Side-chain replacements in a minibinder against human C11orf68

The site on human UPF0696 protein C11orf68 poses a problem of mixed chemistry. Its helices and loops place aromatic and aliphatic side chains among acids, amides and an arginine, so a binder must cover nonpolar surface while leaving polar groups with partners or access to water.

Target sequence: EDGFTAEHLAAEAMAADMDPWLVFDARTTPATELDAWLAKYPPSQVTRYGDPGSPNSEPVGWIAVYGQGYSPNSGDVQGLQAAWEALQTSGRPITPGTLRQLAITHHVLSGKWLMHLAPGFKLDHAWAGIARAVVEGQLQVAKVSPRAKEGGRQVICVYTDDFTDRLGVLEADSAIRAAGIKCLLTYKPDVYTYLGIYRANRWHLCPTLYESRFQLGGSARGSRVLDRANNVELT

Starting design, a helical minibinder of 97 residues: DPEEVEELIEKLIELIRRALERARRLAEEGRVDEAKWLLSKARSIASSYAELTGDPELVREVMREAVEILREIAEKTGDPKAEEALKLAEEALKSVE

Predicted starting complex, target first:
Amino acid sequence: EDGFTAEHLAAEAMAADMDPWLVFDARTTPATELDAWLAKYPPSQVTRYGDPGSPNSEPVGWIAVYGQGYSPNSGDVQGLQAAWEALQTSGRPITPGTLRQLAITHHVLSGKWLMHLAPGFKLDHAWAGIARAVVEGQLQVAKVSPRAKEGGRQVICVYTDDFTDRLGVLEADSAIRAAGIKCLLTYKPDVYTYLGIYRANRWHLCPTLYESRFQLGGSARGSRVLDRANNVELT
Amino acid sequence: DPEEVEELIEKLIELIRRALERARRLAEEGRVDEAKWLLSKARSIASSYAELTGDPELVREVMREAVEILREIAEKTGDPKAEEALKLAEEALKSVE
Repeated sequence: EDGFTAEHLAAEAMAADMDPWLVFDARTTPATELDAWLAKYPPSQVTRYGDPGSPNSEPVGWIAVYGQGYSPNSGDVQGLQAAWEALQTSGRPITPGTLRQLAITHHVLSGKWLMHLAPGFKLDHAWAGIARAVVEGQLQVAKVSPRAKEGGRQVICVYTDDFTDRLGVLEADSAIRAAGIKCLLTYKPDVYTYLGIYRANRWHLCPTLYESRFQLGGSARGSRVLDRANNVELT
Repeated sequence: DPEEVEELIEKLIELIRRALERARRLAEEGRVDEAKWLLSKARSIASSYAELTGDPELVREVMREAVEILREIAEKTGDPKAEEALKLAEEALKSVE
């Protein structure tokens, strides 16, 4: 069951990256149109391949919302990949610090909070809250997977522009919680994805940098965040 | 399960082929940054294959194809971004051959 699950999910995500996306772009679309767009394209009803009865007749890889301040910048991914090949043949130890330094050197600093939800009202409600937070400027960019035929969980990705900026990552977590999200969140830097490093890898690296758990009570944050690399609670 | 492994491998190879084809098409249109993005995806997928199978040769094949695509862009357009990308791709390939 666990043997190739991460690899299958990665392959499906890559296929989705190459198919068309449904995008609400706040840089070119008035915020007043957001509610109608959300009603037209709820992620629990947008199908991956355009099934009969769905709002889309064509394949959809991702449903995305871009905020007013969204500025795409992947960094020097080619240089990152080249340096990674050289490092693998150098004989030097490969550690989380190694990946962090590669990411800094090549300016591949983006990362994302991830949440997994079953199709239905809960998913659509969570997505609507995230999309509103993006358009209102509390978050920069988010995407959600469409519904697959198998009916498995869908993923919402909420991006941040610099995983080394801990405060910025924690602010994104807080904005997600303010939108009413109570599920487990995990944070993964994009550097791992660009290098093809998933959970099962020969260096025993953990691509999950942070975990966020909803916290009841008087906490202003609404969550406990654990730094997985150092096993330290940040909140 | 050997049949699930074989299906995954075939899927990874097909995704690489699609990414390379699309990158070449974008190269023909002069869309260098998008072509580079897809080449990076193809290489990322090939790395996953190498981890799965223990065989790095597909990564090298993808790197060779990337050099060819980038050379075509650089020759056709003279775009400094394409020339820089080609130089980096050639150096990376040389380091693993």

All structures and binding outcomes described here are computed predictions rather than measurements. Each variant is built on, and compared with, the working design, meaning the best one so far. Replacements are always in the binder, and target residues are identified as such.

(1) The predicted outcome of V96S is no real change in binding. V96, at the end of helix 4, rests against target E85, whereas serine finds no lasting partner. This peripheral contact seems dispensable in the starting design, which remains the working design.

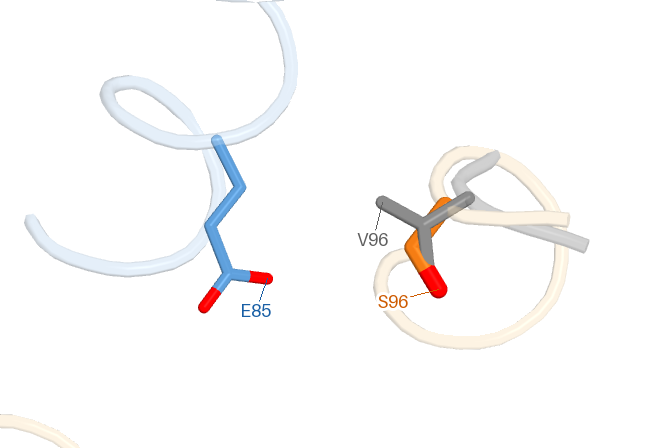
V96S beside target E85, with the old side chain in gray, the new one in orange and the target in blue. Dashes in these pictures mark polar contacts in a single prediction; some don't hold up in repeat predictions, and the text doesn't count them.

(2) Relative to the working design, S44I+S48I greatly strengthens the predicted association. In helix 2, S44 hydrogen-bonds to the backbone of target T193 and touches target Y194; I44 gives up that bond and lies against target M14 and Y194. S48 only grazes target G196 and Y198, while I48 packs against target E7 and Y198. The isoleucines probably fill a largely nonpolar space that the serines leave open, although their separate contributions are unknown. Both are carried forward.

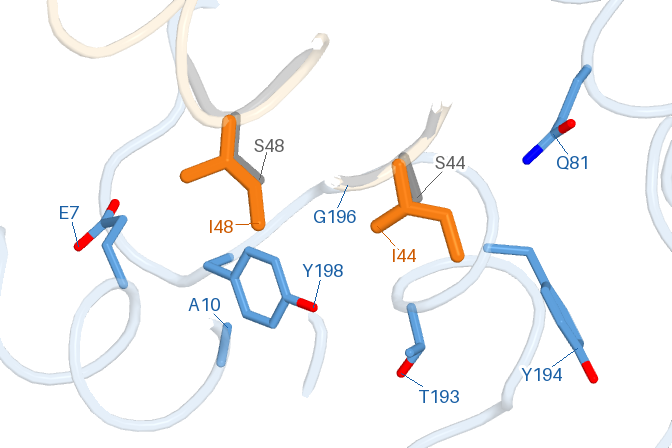
S44I+S48I with target E7, A10, Q81, T193, Y194, G196 and Y198.

(3) The E4Q+L38I+R43T+A89R+A92V change badly hurts predicted binding. In helix 2, T43 still touches target Q81 but lacks the arginine's salt bridge to target E85, and I38 loosens the contact with target M18. In helix 4, R89 gains hydrogen bonds to target Q78 and Q81, and V92 puts more bulk against target A82. Position 4 has no stable contact either way. The lost ion pair, looser packing or crowding could each contribute, and the set is discarded.

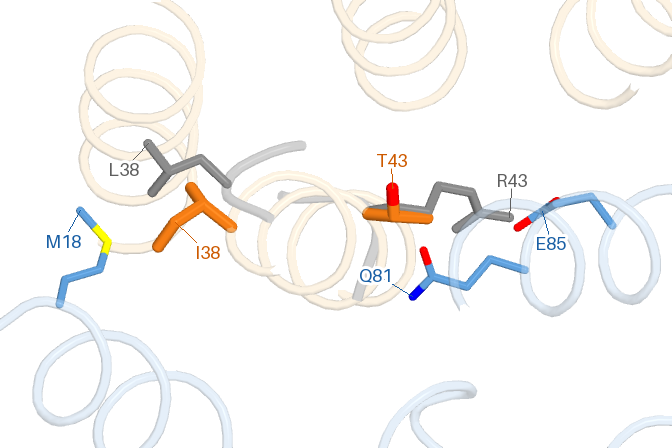
R43T and L38I with target M18, Q81 and E85.

(4) V5K+K36R+S40I+S47Y+L52M appears to improve modelled binding slightly. Where S47 scarcely reaches the target from helix 2, Y47 meets target Q81, W84, E85 and L195 and hydrogen-bonds to that glutamate. A ring tipped with a hydroxyl plausibly suits this mixed patch. I40 adds packing against target V77, and M52 reaches target E7 as well as F4. K5 preserves the contact with target F4, and R36 remains marginal. No single replacement can be credited, and all five enter the working design.

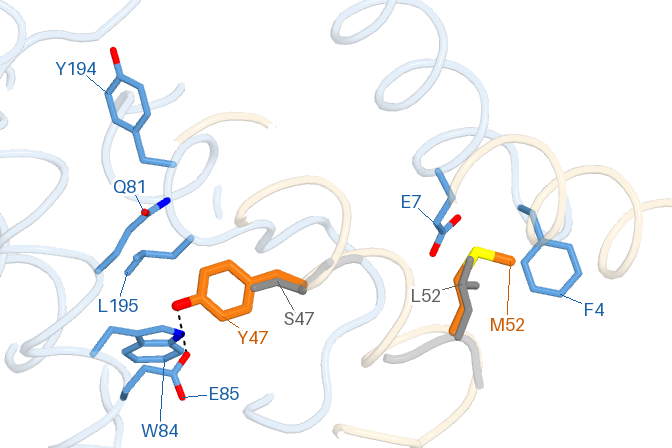
S47Y and L52M with target F4, E7, Q81, W84, E85, Y194 and L195.

(5) The outcome of R36K+A92L is a large loss of predicted binding. Position 36 skims target Q78 with either side chain. A92 sits against target A82, whereas leucine spreads onto target Q81 and E85 too. Meanwhile, the R43 salt bridge to target E85, the I40 backbone hydrogen bond to target Q81 and the I44 contact with target M14 disappear. The larger residue may wedge the surfaces apart, and neither replacement is kept.

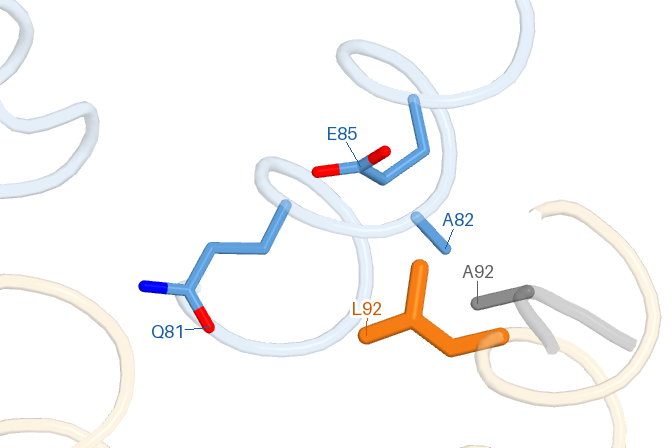
A92L with target Q81, A82 and E85.

(6) Relative to the working design, R36K+L39F leaves the computed association essentially unaltered. Position 39 lies in helix 2 but engages the target with neither leucine nor phenylalanine, and K36 only brushes target Q78. Elsewhere, S95 gains contacts with target A86 and T89 while R43 loses its salt bridge, shifts that may offset each other. The working design stands.

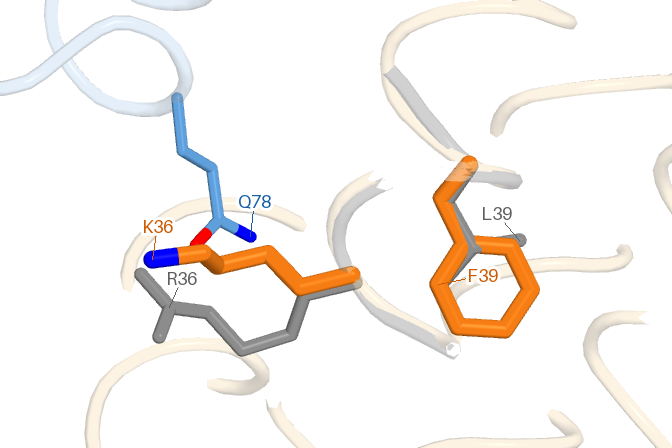
R36K+L39F with target Q78.

(7) The R36K+A85R change is neutral for predicted binding. A85 in helix 4 hydrogen-bonds to target Q78 through its backbone, an interaction that arginine preserves. R85 adds some packing against the same glutamine, while K36 has no persistent contact. The extra packing seems to bring little, and the variant is set aside.

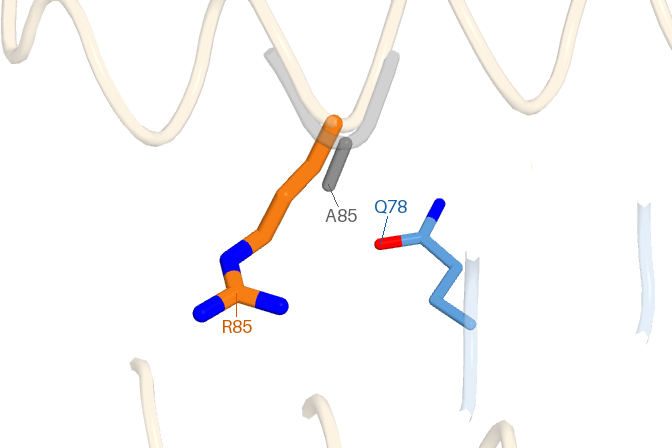
A85R with target Q78.

(8) R36K+L70I appears to improve computed binding slightly. Both replacements are conservative, and both position 36 in helix 2 and position 70 in helix 3 make only glancing contact with target Q78 before and after. The contacts do not explain the gain. Both replacements are carried forward.

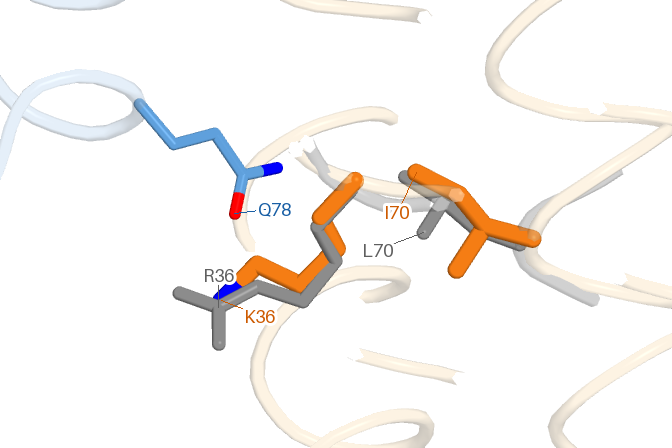
R36K+L70I with target Q78.

(9) The expected outcome of Y49L+I70L is no real change in binding. Position 49 in helix 2 holds no stable target contact as tyrosine or leucine, and the restored L70 stays at the fringe of target Q78. The ring at 49 thus seems unnecessary for the interface. The working design retains Y49 and I70.

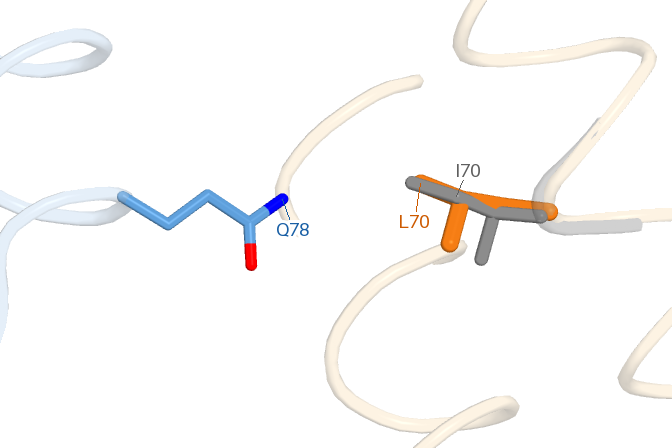
I70L with target Q78.

(10) Relative to the working design, R43M+I70L weakens the predicted association. R43 lies along target Q81 and pairs with target E85, but the uncharged methionine hardly reaches either. The backbone hydrogen bond between binder A85 and target Q78 also goes. Because I70L is tolerated in variant 9, the loss of charge and packing at 43 is the likelier cause. The pair is rejected.

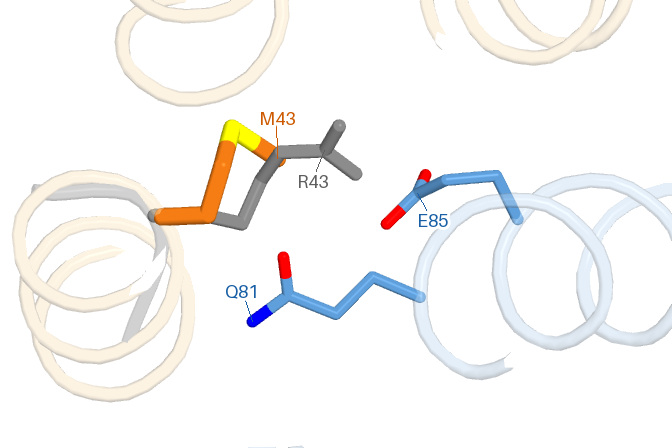
R43M with target Q81 and E85.

(11) The V32L+I70L change is neutral for modelled binding. Neither valine nor leucine at position 32, early in helix 2, engages the target, and position 70 again only grazes target Q78. A small increase in size away from the interface apparently matters little, and the working design is unchanged.

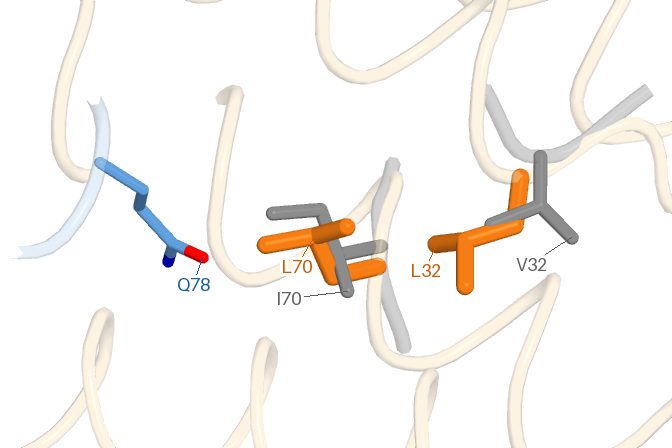
V32L+I70L with target Q78.

(12) R43K+I70L appears to improve predicted binding. Lysine preserves the packing against target Q81 and the salt bridge to target E85, and it also packs against that glutamate. V96 gains a contact with target T89, while position 70 remains marginal. Since I70L brings no gain in variants 9 and 11, lysine is probably responsible, perhaps because a shorter cation fits this spacing better. Both replacements are adopted.

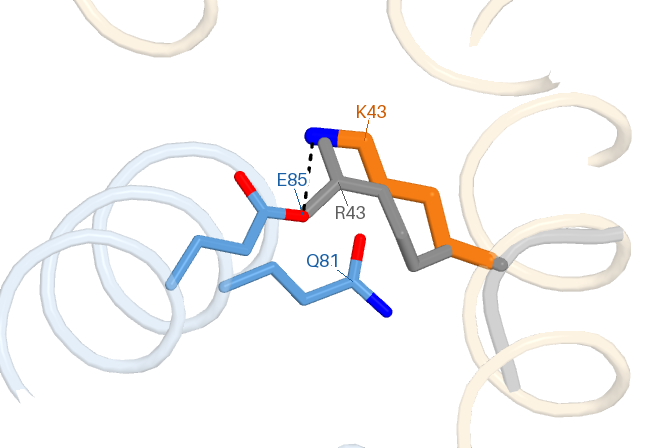
R43K with target Q81 and E85.

(13) The computed outcome of K43R+A92K is a large loss of binding. K92 extends beyond target A82 to touch target E85 and hydrogen-bond to its backbone. R43 bonds to the backbone of target Q81 but forms no salt bridge, and I44 parts from target M14. The resemblance to variant 5 suggests that bulk at 92 disturbs the contacts of helix 2, although the return to arginine probably costs something too. Neither replacement is retained.

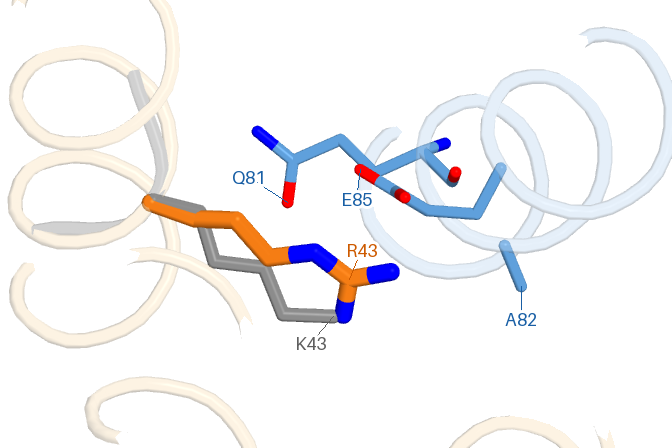
K43R with target Q81, A82 and E85.

(14) Relative to the working design, V32P+K43R weakens the modelled association. Arginine keeps the salt bridge to target E85 but not the lysine's packing against it. P32, like valine, has no lasting target contact, though proline could perturb helix 2 by restricting its backbone. The two effects cannot be separated, and the variant is dropped.

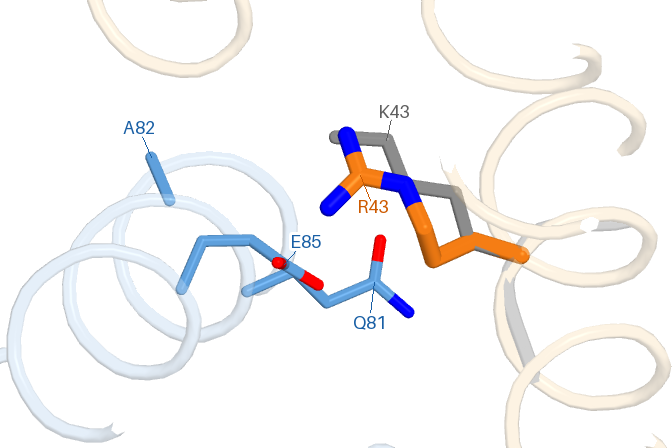
K43R with target Q81, A82 and E85.

(15) The A27I+K43R change hurts predicted binding. Position 27 in helix 1 stays out of the interface with either side chain, while R43 again pairs with target E85 without packing against it. A similar loss with a different accompanying replacement supports a preference for lysine at 43. The working design keeps A27 and K43.

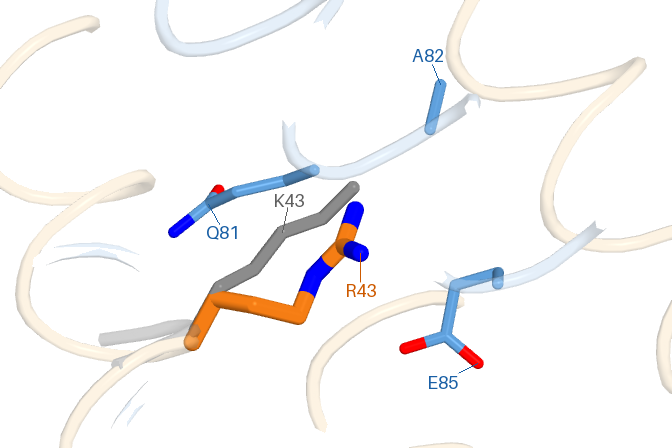
K43R with target Q81, A82 and E85.

(16) K43L appears to impair computed binding. Leucine maintains contact with target Q81 but loses both the packing and the salt bridge with target E85. This single replacement isolates position 43 and suggests that nonpolar bulk cannot substitute for a positive charge beside the glutamate. K43 is retained.

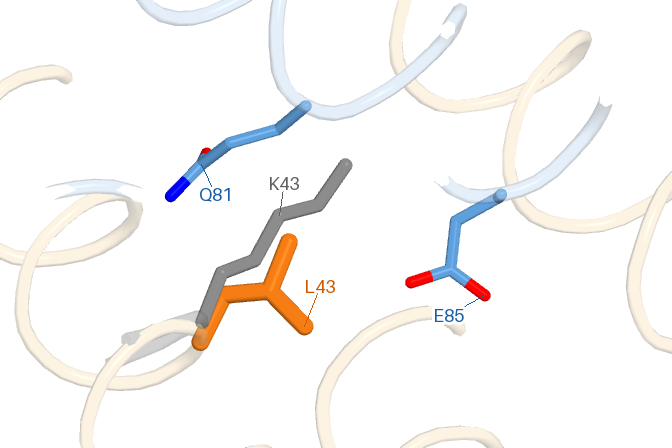
K43L with target Q81 and E85.

The best design overall is variant 12, which differs from the start by V5K+S40I+R43K+S44I+S47Y+S48I+L52M. It is predicted to bind far better than the starting design, and its interface is modelled with confidence.

Final sequence: DPEEKEELIEKLIELIRRALERARRLAEEGRVDEAKWLLIKAKIIAYIYAEMTGDPELVREVMREAVEILREIAEKTGDPKAEEALKLAEEALKSVE

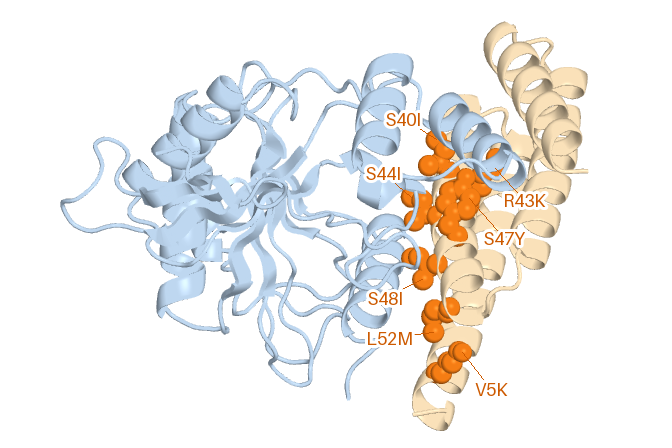
The final complex, with the target in pale blue, the binder in pale orange and side chains that differ from the start as orange spheres.

The predictions favor an interface centered on binder helix 2. Isoleucines at 44 and 48, against target M14, Y194 and Y198, together give the largest gain. Position 43 is best served by a cation facing target E85, with lysine apparently ahead of arginine. Tyrosine at 47 and nonpolar residues at 40 and 52 extend the covered surface, though their slight benefit is seen only within a group. Around this center, binder K11, R18, K41 and E51 form salt bridges with target E12, D19, D17 and R202, respectively; these are present in the model but untested.

The predictions also favor a small residue at 92, opposite target A82: every variant with valine, leucine or lysine there fares far worse, although each carries other replacements. The changes to avoid are therefore added bulk at 92 and loss of charge at 43, while nonpolar exchanges at the noncontacting positions 32, 39 and 49 offer no predicted benefit.